# Nanobody design against a Clostridium AadA domain protein

The target was the adenylyltransferase AadA C-terminal domain-containing protein from Clostridium.

Target sequence, possibly a single domain: MYFDISNAREEIIELRMYTILNLCRVLYYLKENVICSKKEGGQWACSNLPKEYIKTVEKALNCYEKGEEANFNEKGLVNFADFIMNNIDNYFNSEVK

Starting nanobody: QVQLVESGGGLVQVGGSLRLSCVVSGSISSLAVIGWYRQAPGKRREMVADIILVVLPDYAGSVKGRFTISRDNAKKTSYLQMNNVKPEDTGVYYCRLMGGGSYWGQGTQVTVSS

This is the structural model for those sequences.
């Protein structure tokens, strides 16, 4: 049964990593009409988002590219998610007209 | 609860083509990520491709240019078109939905024969 617990932890880390990077890709696409990879989306975000969100993106990039263990701060994740979703919602409202 | 069912696996000759399908039960957001992963015997499961929105696919370097991921939100289905397959593409292919949680299918076997 240990493989279930080990798989669950790894799955949660991967879920957070992929979610962060894919949301960066969505925001990059919406703002600049660029179709990019997860790496490119994360790099763009590190250069373009407010400072308080960069650490969260850097952790996801390092996990994705280097296999580093990700130690995501829960408060940082919520703040990042709120920021990204607000920006995405604003784009969709603007896109409607 | 969300369930994913893969289909389309089987035997395919080197250089050939195969199309995998993943049907998702339940509602899915356009911001949910649908991904395809594979696991070869004795190896860790690896991402092959994922897609967010209909227009944002991304691929592992080993399959870029040969595989195409797509999604049809009306049919709640993702497709993985595998072209010019190689022996190293052999493995069990899994569909994954990421959004509000993480959900996996049971997998479909792809075997590339020479």
């Amino acid at each position: 049964m240990y493989f279930d617990i080990s798989n669950a932890r790894e799955e949660i880390i991967e879920l957070r990593m992929y979610t962060i990077l894919n949301l960066c890709r969505v925001l990059y696409y919406l703002k600049e009409n660029v179709i990019c990879s997860k790496k490119e989306g994360g790099q763009w975000a590190c250069s373009n988002l407010p400072k308080e969100y960069i650490k969260t993106v850097e952790k996801a990039l390092n996990c994705y590219e280097k296999g580093e263990e990700a130690n995501f701060n829960e408060k940082g994740l919520v703040n990042f998610a709120d920021f990204i979703m607000n920006n995405i919602d604003n784009y969709f409202n603007s896109e409607v007209k | 609860q969300v369930q994913l069912v893969e289909s389309g696996g089987g035997l395919v000759q080197v250089g050939g083509s195969l199309r995998l399908s993943c049907v998702v039960s339940g509602s899915i957001s356009s911001l949910a990520v649908i991904g395809w992963y594979r696991q070869a015997p004795g190896k860790r499961r690896e991402m092959v491709a994922d897609i967010i929105l209909v227009v944002l696919p991304d691929y592992a370097g080993s399959v870029k240019g040969r595989f195409t991921i797509s999604r049809d939100n009306a049919k709640k289905t993702s497709y993985l078109q595998m072209n010019n397959v190689k022996p190293e593409d052999t493995g069990v292919y899994y569909c994954r939905l990421m959004g509000g949680g993480s959900y996996w299918g049971q997998g479909t076997q792809v075997t590339v024969s020479s």

All structures and all gains or losses in binding were computed, and none was checked by experiment.

## CDR2 at the target's Y29 patch

Round 1 made the swap L56F in the binder's CDR2 (numbering is sequential along each chain) and gave a large predicted loss. The leucine had nestled against target R25, V26, Y29 and I35, with a backbone hydrogen bond to R25. With phenylalanine, the nanobody could not be placed reliably, suggesting that this patch has little room for a rigid ring. The starting design remained the incumbent.

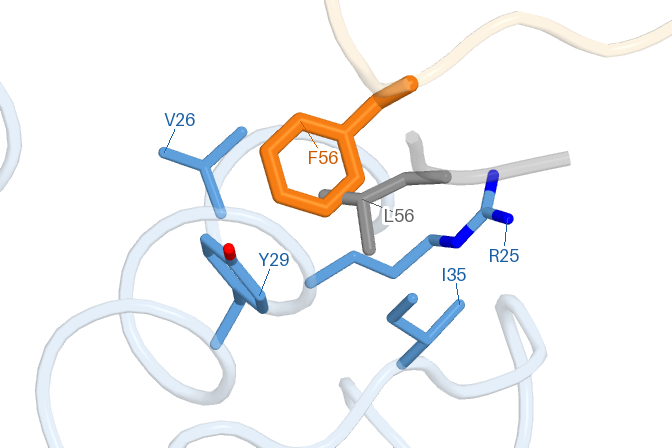
L56F beside target R25, V26, Y29 and I35, with the old side chain in gray, the new one in orange and target residues in blue. Each close-up shows one of several predicted models, with close polar atoms joined by dashes; the description keeps to bonds found in a majority of the models.

## The flanks at target E11 and F92

In round 2, S102T in CDR3 was computed to be unfavorable and was dropped. Serine had hydrogen-bonded to target E11 and rested against L15, whereas threonine only grazed them. The hydrogen bond from binder D50 to target N22 also disappeared, so the extra methyl group may have nudged the whole interface.

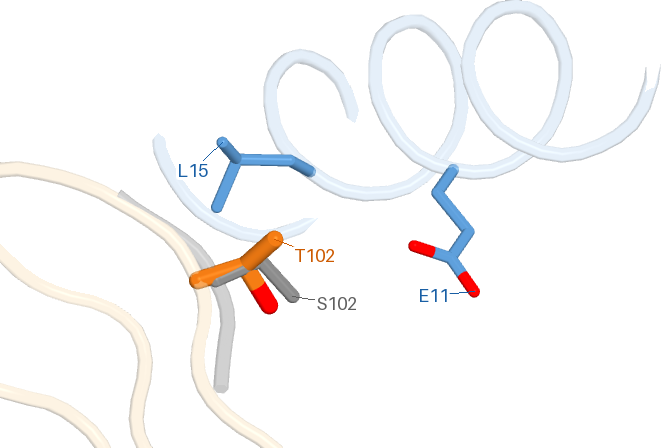
S102T with target E11 and L15.

Round 3 tried S30R in CDR1, for a predicted gain. The serine had no lasting contact with the target, but arginine reached target F92 and lay against it. Its long chain and flat, charged tip both suit an aromatic ring, and it probably helped by extending the interface. This design became the incumbent.

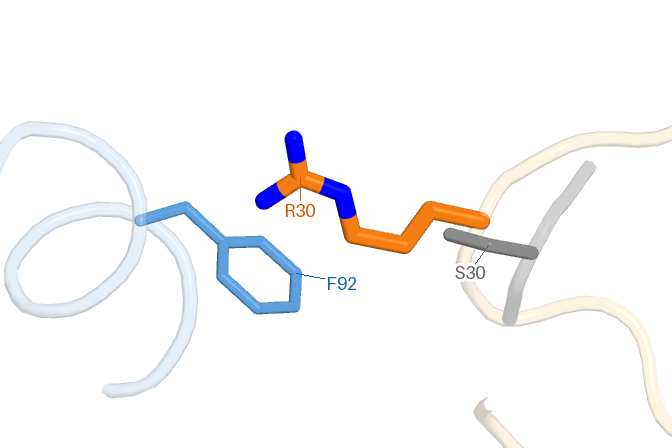
S30R next to target F92.

## The center, around target N22, V26 and K38

Round 4 combined L31Y in CDR1 with I52V and L56R in CDR2, and was predicted to impair binding severely. Binder L31 had occupied a hydrophobic surface formed by target V26, M85, I88 and F92, while binder I52 and L56 both leaned on target V26. No dependable complex emerged, and the set was discarded. Bringing a hydroxyl and a charge onto largely nonpolar surfaces may have been costly, but no single swap could be blamed.

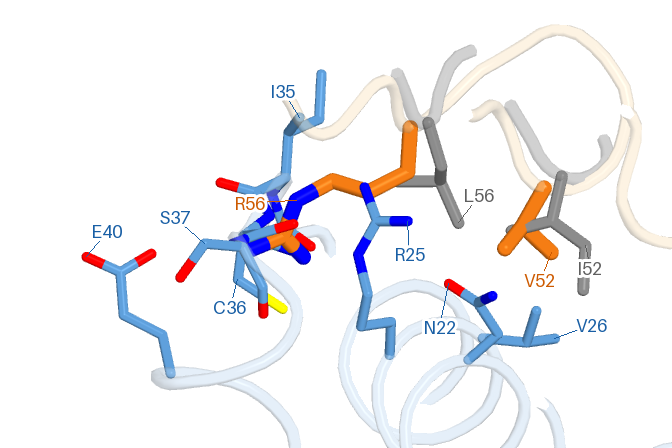
L56R and I52V laid onto the earlier design's pose, near target N22, R25, V26 and I35.

V33T in CDR1, with P57A and D58E in CDR2, left predicted binding essentially unchanged in round 5. Threonine turned a packing contact with target N22 into a hydrogen bond. Glutamate kept the aspartate's contacts with target S37 and K38 and added a salt bridge to R25. However, target R25 lost its salt bridge to binder D50 and its backbone hydrogen bonds with binder positions 56 and 57, and binder Y37 shifted from target Y18 to E14. The changes seem to have cancelled out, and the incumbent stayed.

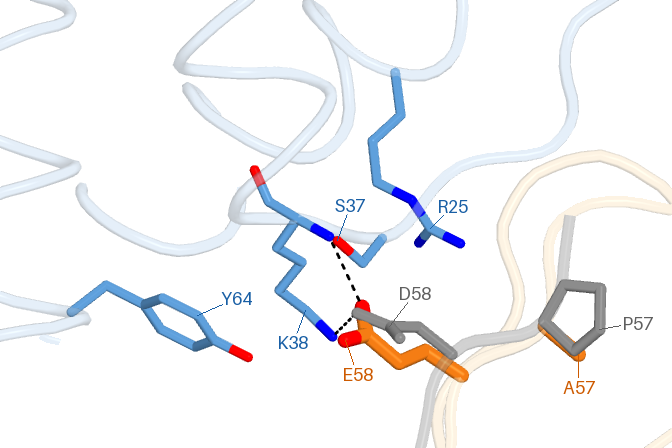
D58E and P57A with target R25, S37, K38 and Y64.

Round 6 brought together L31F, L56G and D58K, at a large predicted loss. The variant had no trustworthy bound arrangement and was not kept. Phenylalanine enlarged the side chain facing target M85 and I88, glycine removed the one facing Y29 and I35, and lysine put a positive charge where aspartate had paired with target K38. Crowding, lost packing or charge repulsion could each have contributed.

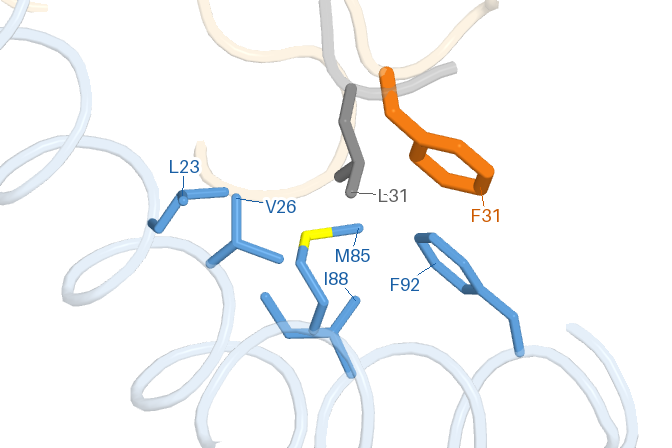
L31F superimposed on the earlier design's pose, among target L23, V26, M85, I88 and F92.

The lone swap of round 7, D50P in CDR2, was computed to be highly unfavorable. The aspartate had hydrogen-bonded to target N22 and formed salt bridges with R25 and K38. Proline cannot supply those interactions and tends to distort a β-strand, either of which might explain why no convincing complex was found. D50 was retained.

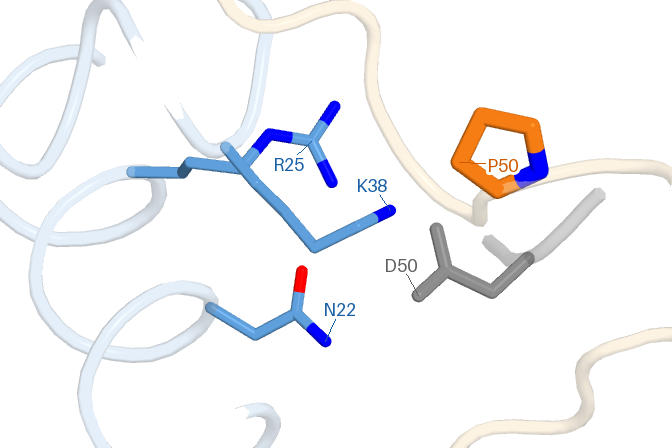
D50P on the earlier design's pose, with target N22, R25 and K38.

Round 8 tested L53R in CDR2, which was predicted to impair binding greatly. Leucine had rested on target V26, whereas arginine left that contact and merely brushed F92. Farther away, binder S102 lost its hydrogen bond to target E11. The charged side chain apparently gave up hydrophobic packing without finding a partner, and the incumbent kept its leucine.

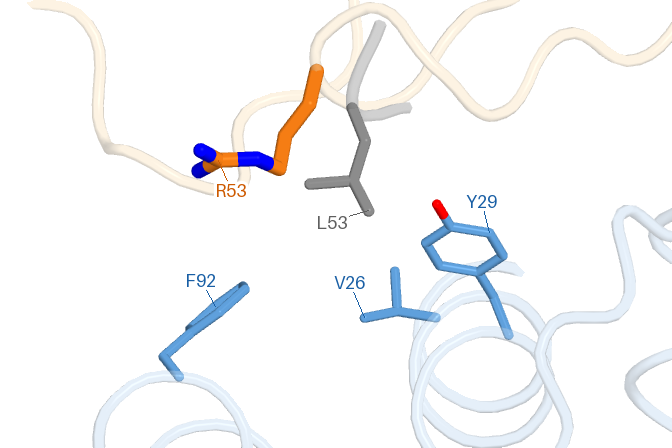
L53R near target V26, Y29 and F92.

In round 9, L56I produced a large predicted loss and was set aside. Isoleucine preserved the backbone hydrogen bond to target R25 and the contact with Y29, but no longer packed against R25, V26 or I35. Since the two side chains match in size and differ in where they branch, shape appears to matter here beyond hydrophobicity alone.

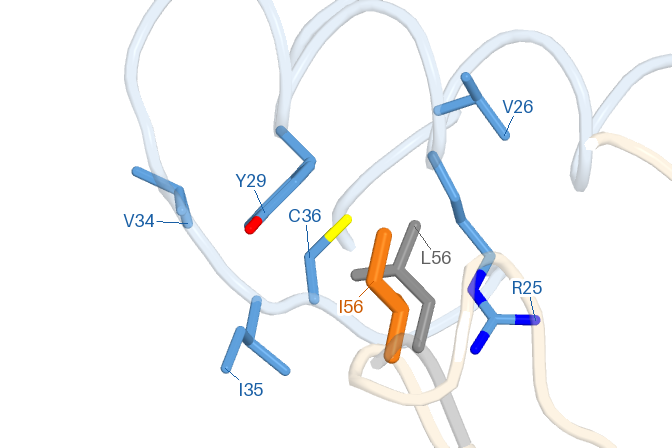
L56I with target R25, V26, Y29, V34, I35 and C36.

## CDR1 and CDR3 along the target's L15 to N22 stretch

Round 10 joined V33T, P57I and M98L, a set computed to be strongly unfavorable. In the incumbent, binder V33 had touched target N22, binder P57 had made a backbone hydrogen bond to target R25, and binder M98 had lain across target L15 and Y18. The variant could not be positioned with any certainty and was dropped. V33T had been tolerated in round 5, which casts more suspicion on the branched replacements at 57 and 98, though neither was tested alone.

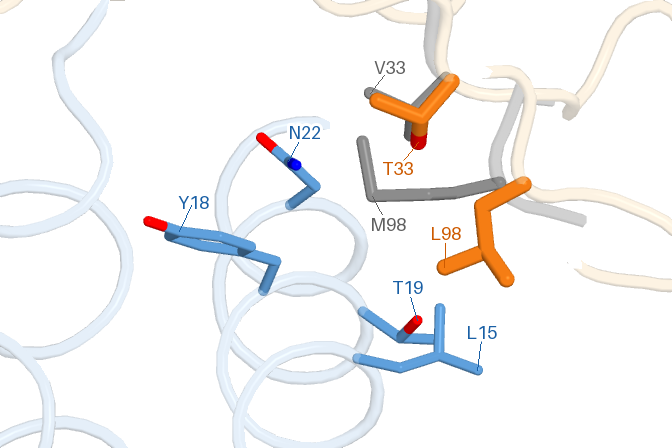
M98L and V33T overlaid on the earlier design's pose, with target L15, Y18, T19 and N22.

Round 11 joined S29R, V33T and G100T, and was predicted to improve binding. Binder positions 29 and 100 had no persistent target contact before or after, the new T33 only skimmed target N22, and binder D50 lost its salt bridge to target R25. These contacts do not explain the gain. All three swaps passed into the incumbent, with their separate contributions unknown.

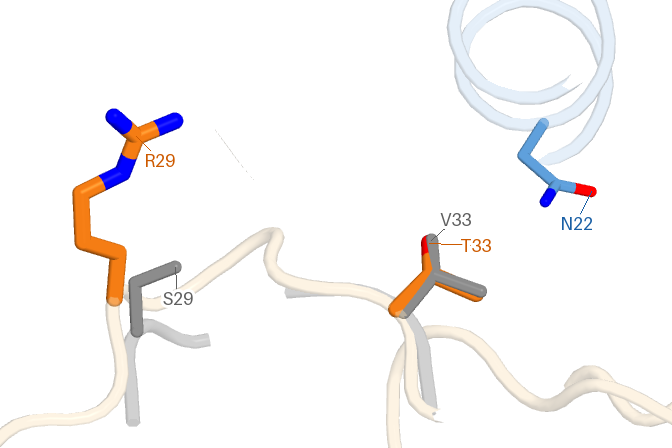
V33T and S29R, shown with target N22.

## The loops surrounding target V26

L56A, in round 12, led to a large predicted loss, with no reliable bound model. Alanine is probably too short to fill the space that leucine had occupied among target R25, V26, Y29 and I35. Larger, smaller and differently branched replacements had now each fared badly on their own, pointing to a close fit around the leucine, which stayed.

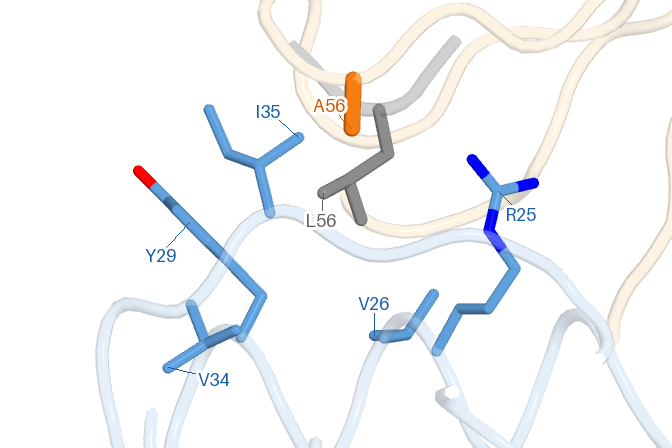
L56A with target R25, V26, Y29, V34 and I35.

Round 13 introduced A32S in CDR1 and was computed to be about neutral. Neither residue held a contact with the target, so the added hydroxyl presumably had little to gain or disturb. The swap was not carried forward.

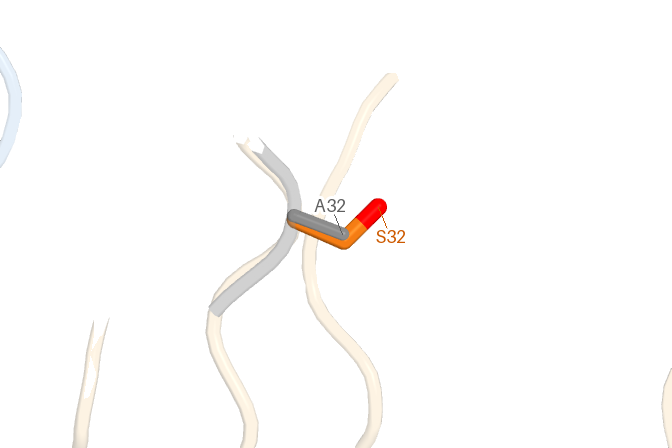
A32S, with no target residue near enough to be drawn.

With I52K in CDR2, round 14 was predicted to impair binding sharply. Isoleucine had sat against target N22 and V26, and the lysine variant found no well-defined placement. Burying a charge beside target V26, close to the positive R25, is a plausible cause. The incumbent stood.

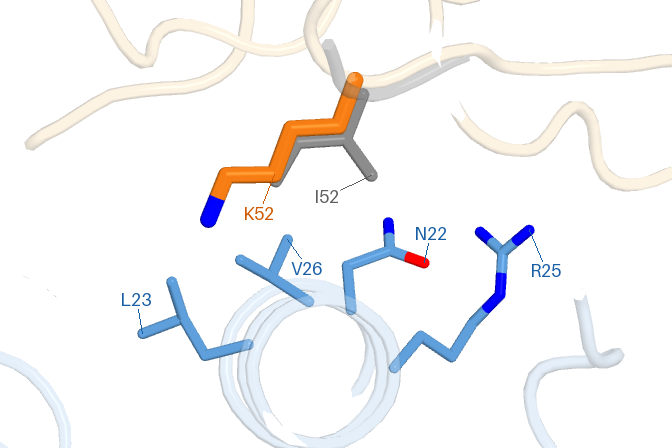
I52K laid onto the earlier design's pose, beside target N22, L23, R25 and V26.

Round 15 grouped L53M, L56I and M98F, for a large predicted loss. Methionine touched target F92 as well as V26, and phenylalanine touched target Y18 as well as L15, but isoleucine again gave up packing against target R25 and I35. Binder D50 exchanged its hydrogen bond to target N22 for a salt bridge to R25, which binder I52 now also touched. Binder M47 and S102 came away from target Y18 and L15, respectively. Given round 9, L56I could have accounted for the loss, leaving the other swaps unresolved. None was kept.

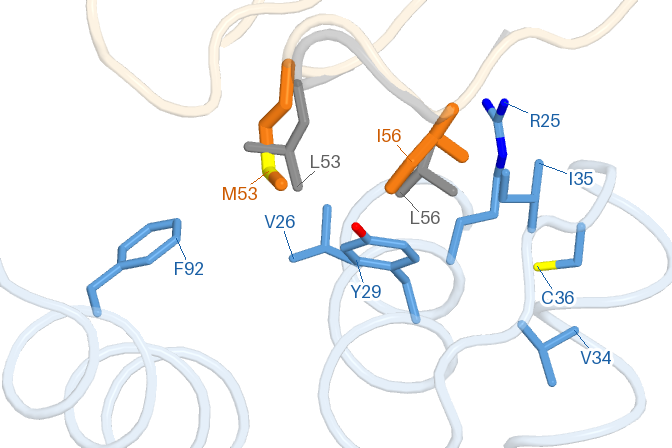
L56I and L53M among target R25, V26, Y29, I35 and F92.

## The rim at target T19 and F92

In round 16, G99F in CDR3 was computed to be favorable and entered the incumbent. Glycine had made only glancing contact with target L15 and T19, whereas phenylalanine formed a backbone hydrogen bond to T19. Hydrogen bonds also appeared from binder T33 to target N22 and from binder Y37 to target E14. The ring showed no steady packing of its own, so the benefit may have come from restraining a flexible loop.

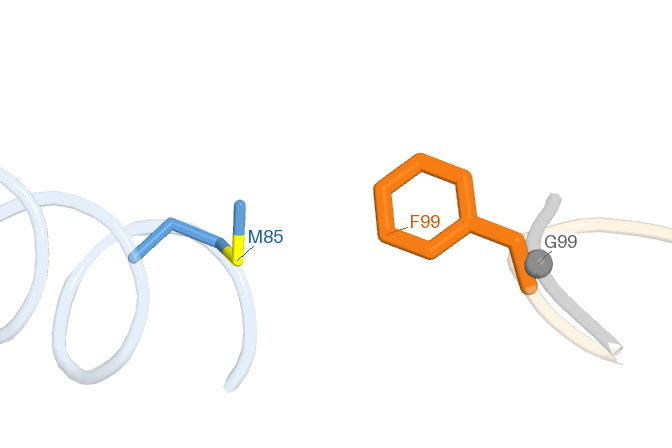
G99F near target M85.

Round 17 made the CDR1 swap R30T, a predicted loss. Arginine had lain against target F92, while threonine had no stable target contact. Like the original serine, it was probably too short to reach the ring, and R30 was retained.

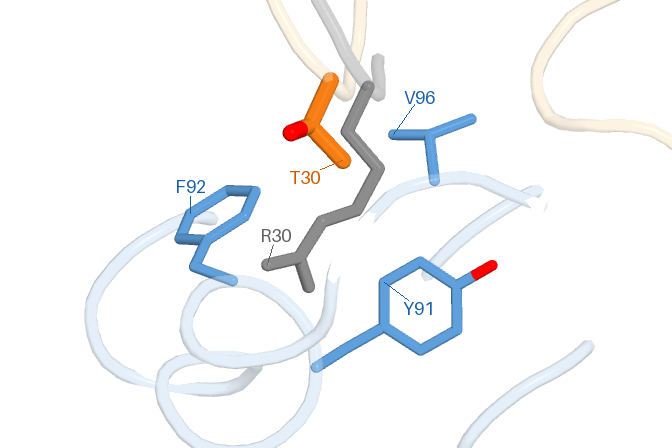
R30T with target Y91, F92 and V96.

## The whole interface

The best design was the incumbent from round 16, carrying S29R, S30R, V33T, G99F and G100T. It showed a large predicted gain over the start, and its interface was modelled with confidence.

Final sequence: QVQLVESGGGLVQVGGSLRLSCVVSGSIRRLATIGWYRQAPGKRREMVADIILVVLPDYAGSVKGRFTISRDNAKKTSYLQMNNVKPEDTGVYYCRLMFTGSYWGQGTQVTVSS

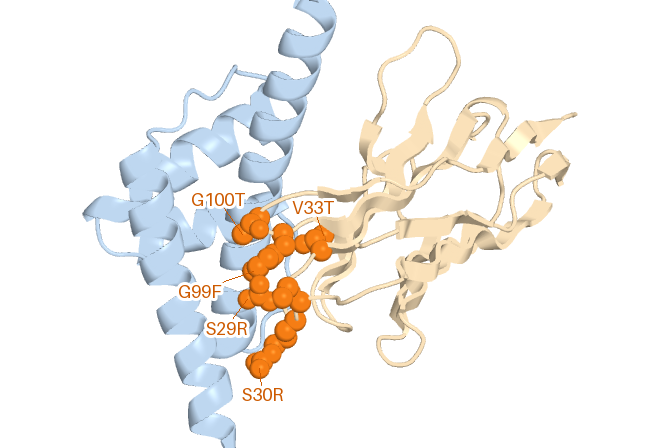
The final complex, with the target in pale blue, the binder in pale orange and side chains that differ from the start as orange spheres.

The predictions favor closely fitted aliphatic side chains around target V26 and Y29. The evidence is strongest for leucine at binder position 56, followed by I52 and L53, where only charged replacements were tried alone. Binder V55 against target Y29, and binder L31 against target L23, V26, M85 and I88, completed this surface, although neither was probed in isolation.

Beside that patch, the models favor acidic side chains facing target K38. Binder D50 paired with it while hydrogen-bonding to target N22, and binder position 58 accepted glutamate in place of aspartate within a neutral combination. Farther along, binder R45 and R96 met target E11 and E14, and binder M47 and M98 covered target Y18 and L15. These pairings rest on the modelled structure, without single swaps to test them.

The predicted gains came at the margins, most clearly from a long arginine at binder position 30 reaching target F92, and from phenylalanine in place of glycine at binder position 99. The predictions argue against resizing or rebranching binder L56, placing positive charge at 52 or 53, putting proline at 50, or using threonine at 30 or 102. They favor preserving the CDR2 core and building outward through CDR1 and CDR3.